A minibinder for a polyketide cyclase

An exposed leucine, with charged side chains nearby, stands on a helix of the target, a polyketide cyclase. A 64-residue minibinder is modelled against this helix and a neighbouring strand. Nothing here was measured: structures and outcomes alike are computed predictions.

Target: MPKSLTFEDSINIAAPINQVYALVSDITRTGEWSPVCEKCWWDEDEGPVVGAHFTGRNVTPERTWETRSEVIVAEPNRCFGWSVTDGNVKWIYSMEPLEEGTVLTESWEFTPKGQRFFHDKFGDKSIEEIEKRRLAAITGIPETLVAIQRILEVE

Starting binder: QRRRGRRRLSELMAEALIALMRRAGMTDGEIEAVLEELRSNGVEVDDDQEFVAVVRRVRRAAQR

The two are predicted to dock like this:
């Protein structure tokens, strides 16, 4: 059984932890910082609570697609995270206070379930397709963290 | 040979870096200059640790 693929990065933000949590848990603002998500919306007028579902419309020069996600952790001022496509991929924001601000970590996990889904879907090309997603996480997470920092340090 | 798996992995890394630099608003000329600098300094984009380091270097440059 393959191990999860993971990547995470962190950034210091000159903003109180409650403001950091409020921003990253508001998935409707995701388009302001995500390199690929144009917009996200709650499926049923839900809020950032465990079990809530949301949809994202993602856009790159090559593709437009929708993803469906379920909130799996929502602990104010500590962590907020979701599962994409029934646990194939997990994203988590976690945060800790500093003397002057907050450290924010964004974590990505491509689970064994997600990798098996890719093997079933892509066959011989699955290794390449999985690697594309891993490289996208490695490049996109630092970019996302900088964007979030800019928003919070301006507001 | 250029069809070896190592070469294919390196191409995917280069493509990811180019996409990152384009999203950061860099022109084709600026992107090529960064890639040429990496090559001339002996940085190879076919190792995960070196890839992460390059990504962080490019991110810092884009912040400035």
């Amino acid at each position: 059984m393959p191990k999860s693929l993971t990547f995470e990065d962190s950034i210091n933000i000159a903003a109180p932890i409650n403001q950091v949590y409020a921003l990253v848990s508001d998935i409707t603002r995701t388009g302001e910082w995500s390199p690929v998500c144009e917009k996200c919306w709650w499926d049923e007028d839900e809020g950032p609570v465990v079990g809530a579902h949301f949809t994202g419309r993602n856009v790159t020069p090559e593709r437009t697609w929708e993803t469906r996600s379920e909130v799996i952790v929502a602990e104010p001022n500590r962590c907020f995270g979701w599962s994409v496509t029934d646990g194939n991929v997990k994203w988590i924001y976690s945060m800790e206070p500093l003397e002057e601000g907050t450290v924010l970590t964004e974590s990505w996990e491509f689970t064994p379930k997600g990798q098996r889904f890719f093997h079933d879907k892509f066959g011989d090309k699955s290794i390449e397709e999985i690697e594309k997603r891993r490289l996208a996480a490695i490049t996109g997470i630092p970019e996302t963290l900088v964007a979030i920092q800019r928003i919070l340090e301006v507001e | 040979q250029r069809r070896r798996g190592r070469r294919r992995l390196s191409e995917l890394m280069a493509e990811a870096l180019i996409a990152l630099m384009r999203r950061a608003g860099m022109t084709d000329g600026e992107i090529e200059a960064v890639l040429e600098e990496l090559r001339s300094n002996g940085v190879e984009v076919d190792d995960d640790q070196e890839f992460v380091a390059v990504v962080r270097r490019v991110r810092r440059a884009a912040q400035r």

That leucine, target L135, meets binder M13 on helix 1 and F51 on helix 3. Below, edited residues belong to the binder and the partners they touch belong to the target. Each variant is made from the template, the best design so far, and its edits carry forward only where stated.

Which way does predicted affinity move with N41A/R59L? N41, on helix 2, has no steady partner; R59, on helix 3, forms a salt bridge with D9 and touches P142.

Prediction: Upward, and this becomes the template. L59 lies against P142 and E143, while binder V55 gains P142 and Q63 gains R150. Leucine probably suits the nonpolar proline ring, though A41, still without a partner, may contribute.

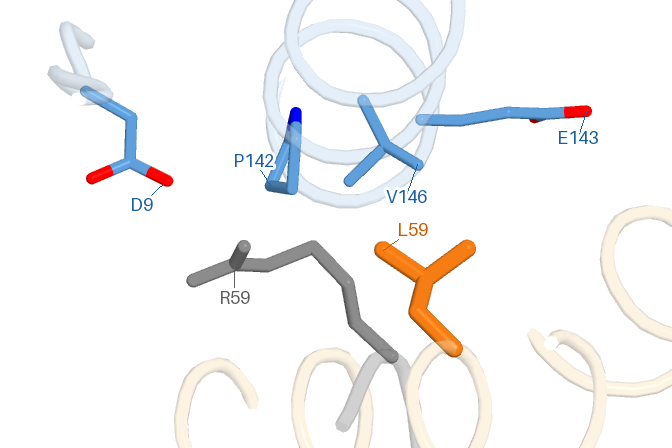
R59L beside target D9, P142, E143 and V146, with the old side chain gray, the new orange and target residues blue. Only one of the repeated predictions is pictured each time, with dashes for its possible hydrogen bonds; the text goes by what most predictions agree on, which may be fewer bonds.

Is R23E/V55A/Q63L, combined with L12R, bad news for modelled binding? On helix 1, L12 touches E128, E131 and K132, while R23 touches P35 and pairs with E143. On helix 3, V55 meets T139 and P142, and Q63 meets R150.

Prediction: Yes, very bad news. No reliable pose emerges. Repulsion between binder E23 and target E143 is plausible, but the edits cannot be separated.

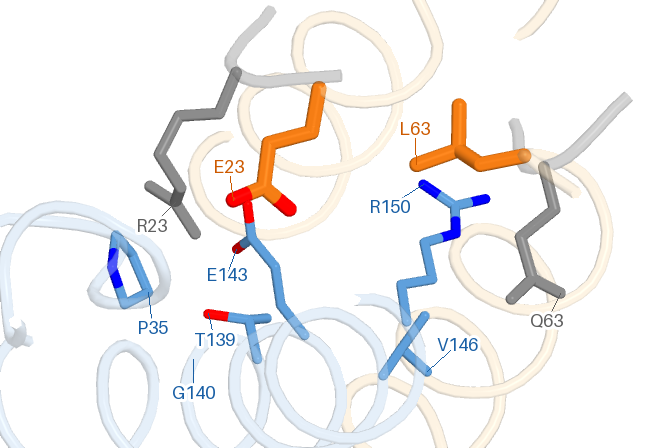
R23E and Q63L on the template's pose, near target P35, E143 and R150.

For E11P/L12R, what is the direction of any change in predicted binding? E11, on helix 1, lacks a steady partner; L12 rests on E128, E131 and K132.

Prediction: No appreciable change. P11 stays free, R12 keeps only E128, and binder R23 loses its packing against E143. Arginine's charge may compensate in these acidic surroundings.

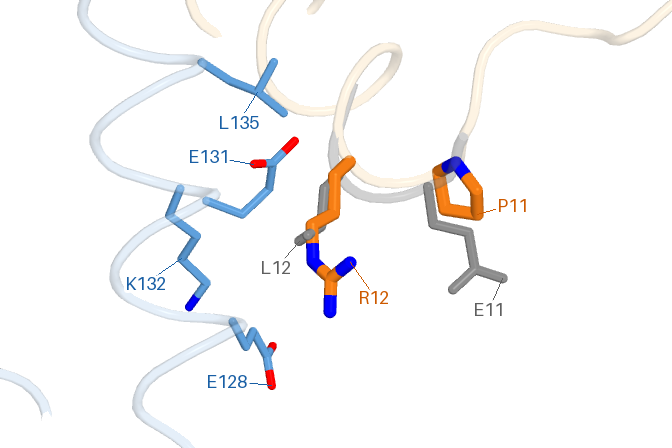
E11P and L12R near target E128, E131 and K132.

Which label fits L12R/M13Q/A16L/L59A: beneficial, detrimental or neutral? L12 touches E128, E131 and K132; M13 and A16, on helix 1, touch L135; L59 covers P142 and E143.

Prediction: Strongly detrimental. R12 shifts to L135, Q13 disengages, L16 meets L135 and T139, and A59 only grazes E143 and V146. Uncovering target P142 or crowding at binder position 16 could be responsible.

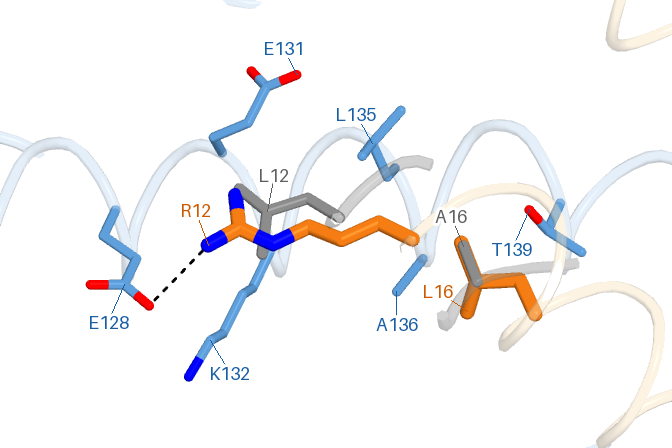
L12R and A16L near target E128, L135 and T139.

Would A16V/R56I/L59Y/Q63E upgrade predicted binding? A16 touches L135, R56 on helix 3 pairs with D9, L59 covers P142 and E143, and Q63 meets R150.

Prediction: No, a large downgrade. The binder cannot be placed with confidence. Added bulk and removal of the charge facing target D9 are possible causes.

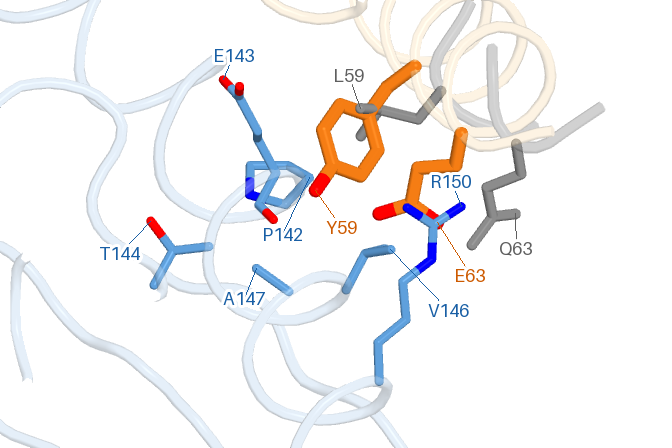
L59Y and Q63E on the template's pose, near target P142, E143 and R150.

Which way does computed affinity move with L12M/V52W? L12 lies along E128, E131 and K132; V52, on helix 3, touches F7 in the strand.

Prediction: Downward. M12 keeps the same partners. W52 touches F7 and hydrogen-bonds to D9, while binder R56 loses its salt bridge there, suggesting that the large ring displaces a useful pairing.

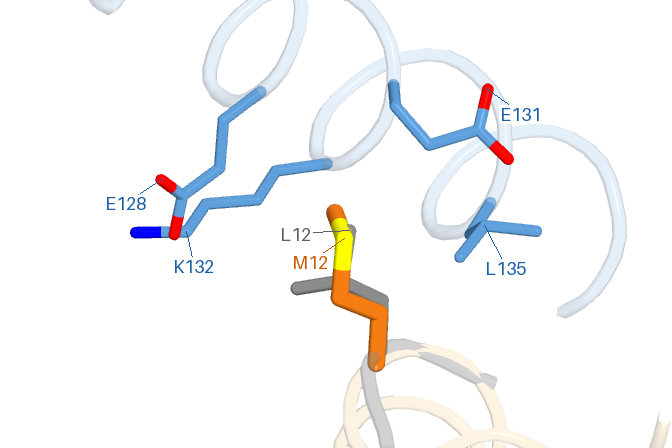
L12M near target E128, E131 and K132.

May I ask whether M13A/F51A is bad news for predicted binding? Both residues touch L135, and F51 also covers I138 and T139.

Prediction: Yes, very bad news. There is no dependable pose. Two alanines probably leave this largely nonpolar patch uncovered, though neither edit is tested alone.

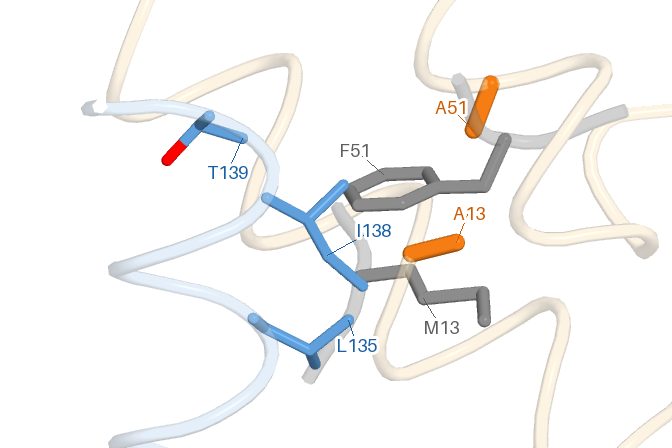
M13A and F51A near target L135, I138 and T139.

For M13E/V52I, in which direction, if any, does modelled binding change? M13 rests on L135 and V52 on F7.

Prediction: Essentially no change. Both replacements keep their partners. Isoleucine is a modest enlargement, and glutamate's carbon stem may stand in for methionine's.

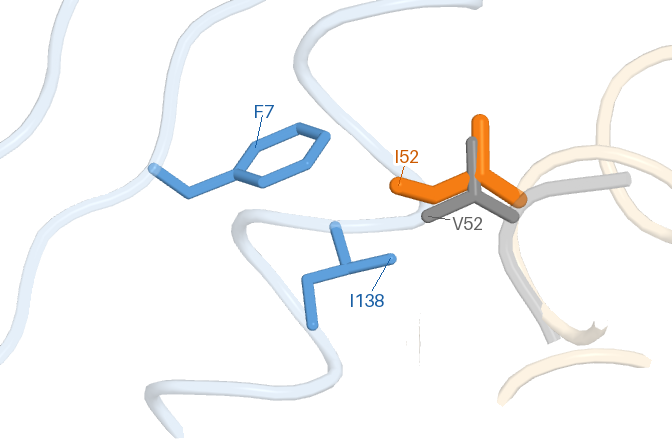
V52I near target F7 and I138.

Is D48W/V55I beneficial, detrimental or neutral? D48, on helix 3, forms a salt bridge with R134; V55 touches T139 and P142.

Prediction: Strongly detrimental. W48 spreads over R134, L135 and I138, I55 adds I138, and binder L12 loses E131. The extra bulk may fit poorly or fail to repay the lost charge pair.

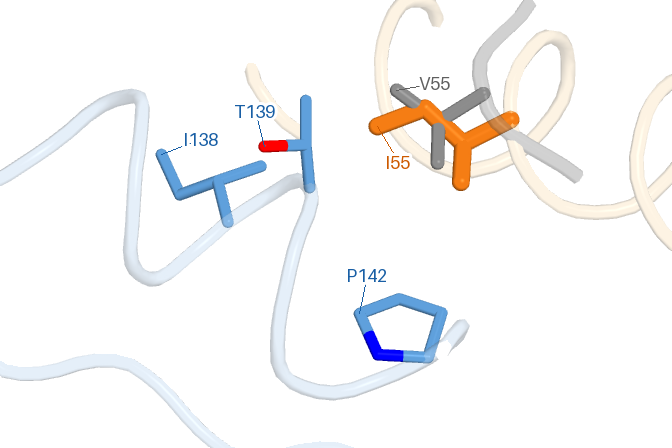
V55I near target I138, T139 and P142.

Suppose L9I/R56K is swapped in: is that a predicted upgrade? L9, in a loop, has no steady partner in this template; R56 pairs with target D9.

Prediction: No, more of a wash. I9 brushes E131 and binder Q63 loses R150. K56 preserves the salt bridge, suggesting that either positive side chain serves.

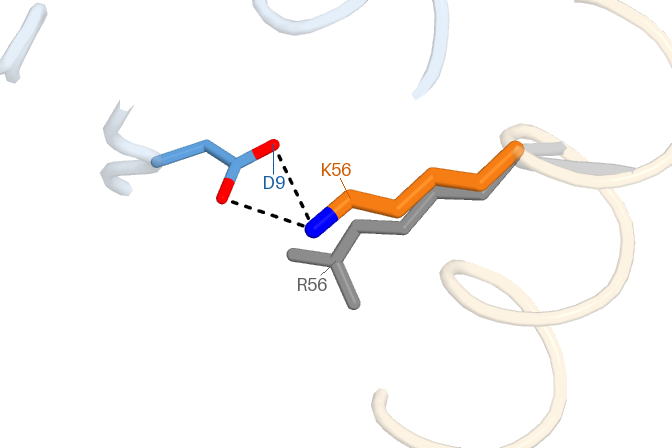
R56K beside target D9.

Which way does expected affinity move with L9V/R23Y? L9 lacks a steady partner; R23 touches P35 and forms a salt bridge with E143.

Prediction: Sharply downward. V9 grazes E131. Y23 touches S34, P35 and E143 and hydrogen-bonds to the S34 backbone, which probably cannot replace the charge attraction.

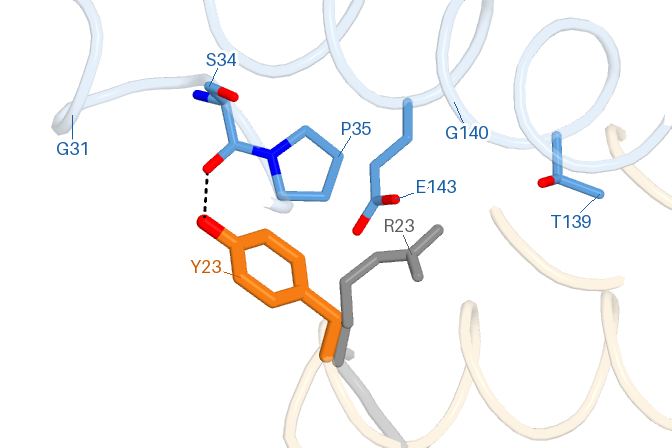
R23Y near target S34, P35 and E143.

Is L12N/L59K bad news for computed binding? L12 meets E128, E131 and K132; L59 covers P142 and E143.

Prediction: Yes, bad news. N12 only skims those partners and L135. K59 pairs with D9, hydrogen-bonds to the S10 backbone and touches I11, P142 and V146. Binder L20 gains T139, and A62 gains a backbone hydrogen bond to R150 as Q63 leaves it. These gains seem not to repay the loss of two leucines' nonpolar packing.

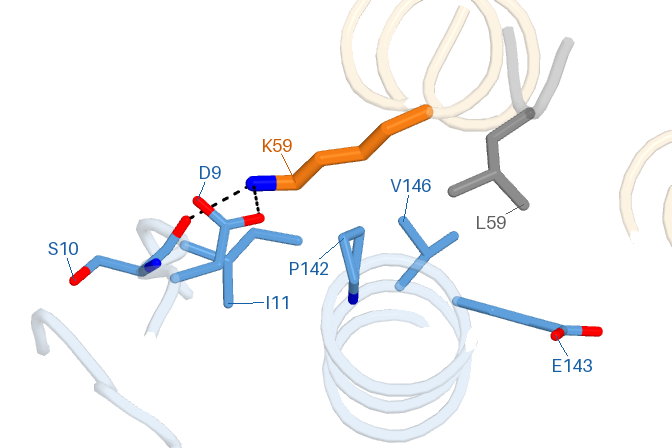
L59K near target D9, S10, P142 and V146.

For R8L/M13Q, what is the direction of any change in predicted binding? R8, in a loop, has no steady partner in this template; M13 touches L135.

Prediction: Upward, and this becomes the template. L8 stays free and Q13 keeps L135, while binder R23 and Q63 lose packing against E143 and R150 respectively. The contacts do not explain the gain.

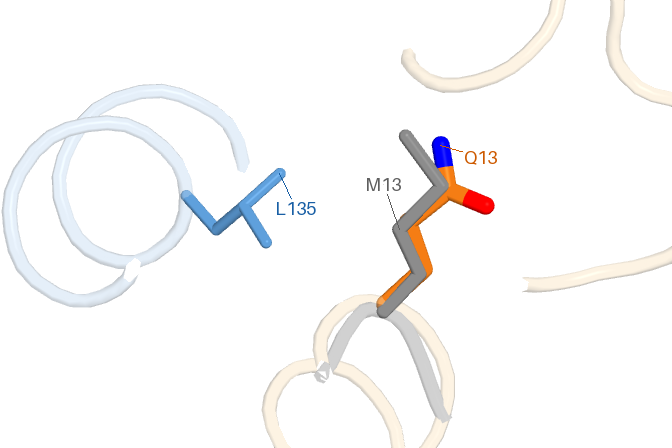
M13Q beside target L135.

Which label fits D48L/L59Q: beneficial, detrimental or neutral? D48 pairs with R134 and touches I138; L59 covers P142 and E143.

Prediction: Strongly detrimental. No trustworthy placement results. Both edits plausibly mismatch their surroundings, one removing a paired charge and the other making a nonpolar contact polar.

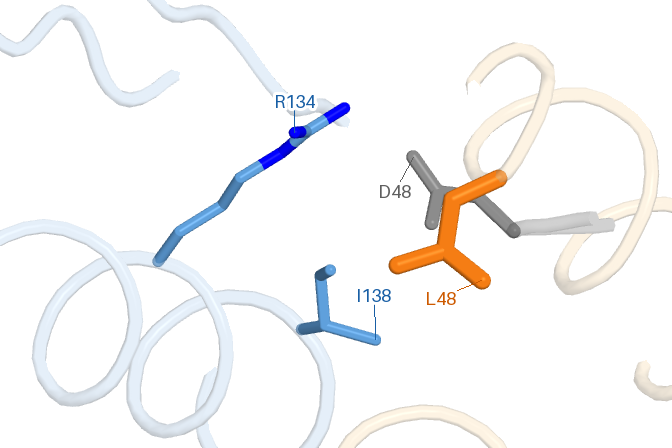
D48L near target R134 and I138.

Would V52M/L59A upgrade modelled binding? V52 touches F7; L59 rests on P142 and E143.

Prediction: No, a large downgrade. M52 reaches F7, I138 and P142, but A59 holds no steady contact. Alanine is probably too short, although methionine may share the blame.

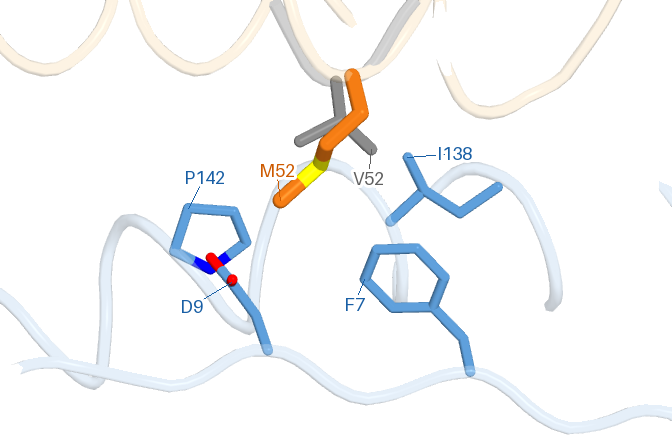
V52M near target F7, I138 and P142.

Which way does predicted affinity move with L8R/E11P/A14V/V52L? L8 in the loop and E11 and A14 on helix 1 have no steady partners; V52 touches F7.

Prediction: Upward, and this becomes the template. L52 spans F7, D9 and P142, and binder R23 regains its packing against E143. Leucine may fill the space between the target's strand and helix, though the other edits, still out of contact, could help indirectly.

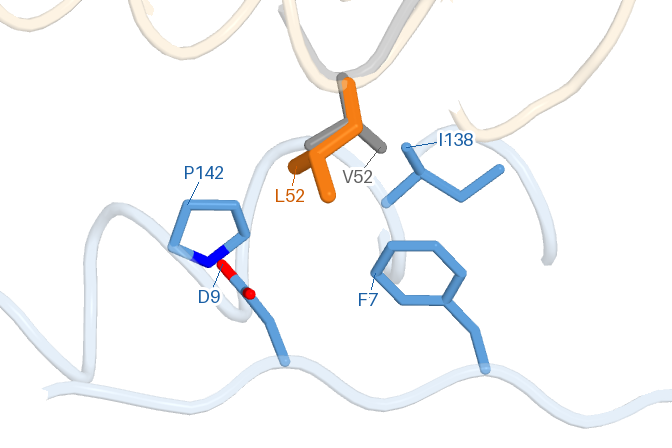
V52L near target F7, D9 and P142.

Is A16G/D48K/F51A/R56M bad news for expected binding? A16 touches L135; D48 pairs with R134 and touches I138; F51 covers L135, I138 and T139; R56 pairs with D9.

Prediction: Yes, very bad news. The pose becomes uncertain. Removing the aromatic ring and both charge pairs probably costs too much, and glycine may loosen helix 1.

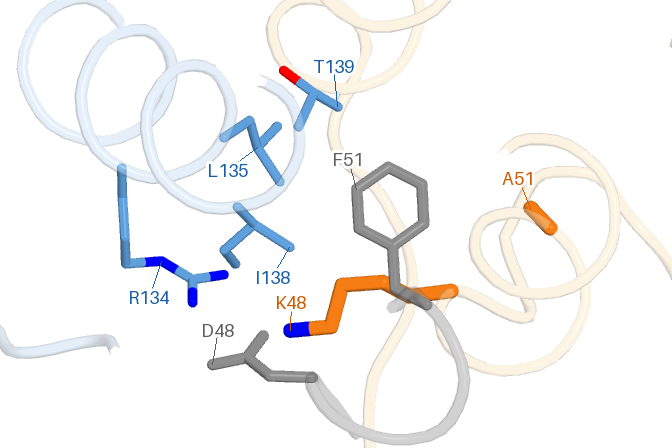
D48K and F51A on the template's pose, near target R134, L135, I138 and T139.

For D48F/Q63E, in which direction, if any, does computed binding change? D48 pairs with R134 and touches I138; Q63 meets R150 in this template.

Prediction: Steeply downward, with no reliable pose. Every variant replacing binder D48 fares much worse, which implicates its salt bridge, although each carries other edits.

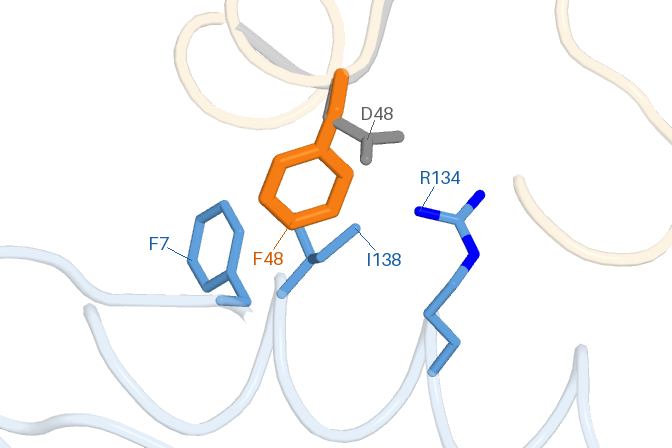
D48F on the template's pose, near target F7, R134 and I138.

Is L12V/L59A beneficial, detrimental or neutral? L12 lies along E128, E131 and K132; L59 covers P142 and E143.

Prediction: Detrimental. V12 trades E131 for L135, and A59 disengages. Binder L52 and V55 lose P142, and L20 loses E143, suggesting that L59 helps seat its neighbours.

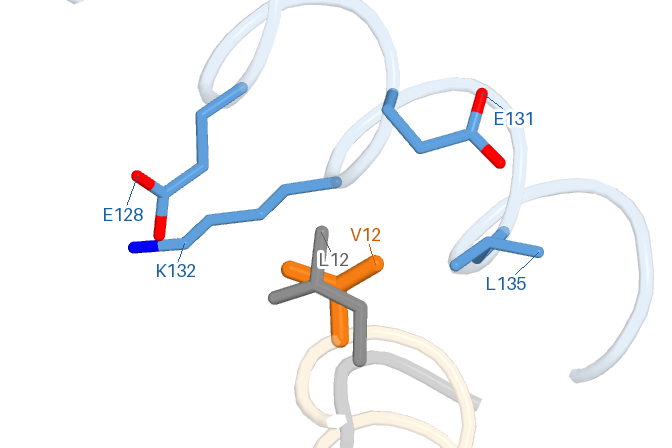
L12V near target E128, E131, K132 and L135.

The best design overall carries E11P/M13Q/A14V/N41A/V52L/R59L, with position 8 back to arginine, and is predicted to bind far better than the start.

Final binder: QRRRGRRRLSPLQVEALIALMRRAGMTDGEIEAVLEELRSAGVEVDDDQEFLAVVRRVLRAAQR

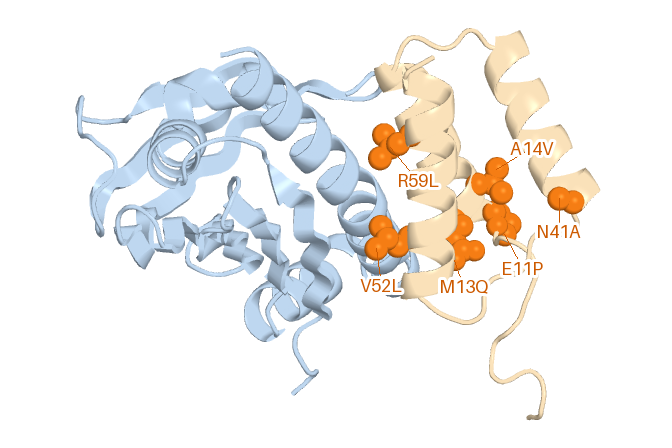
The final complex, with the target pale blue, the binder pale orange and side chains that differ from the start as orange spheres.

The predictions favor a nonpolar face on binder helix 3: F51 over target L135, I138 and T139, L52 between F7 and P142, and V55 and L59 around P142. On helix 1, they favor L12 along the stems of target E128, E131 and K132, and a small A16 beside L135. Position 13 accepts glutamine or glutamate.

Around this face, they favor three salt bridges: binder D48 to target R134, R23 to E143, and arginine or lysine at 56 to D9. With the caution that every edit comes in combination, the predictions argue against removing those charges, shrinking F51, putting alanine or a polar residue at 59, or placing tryptophan at 52. Extra contacts do not rescue predicted binding in the variants that give up one of these three charge pairs.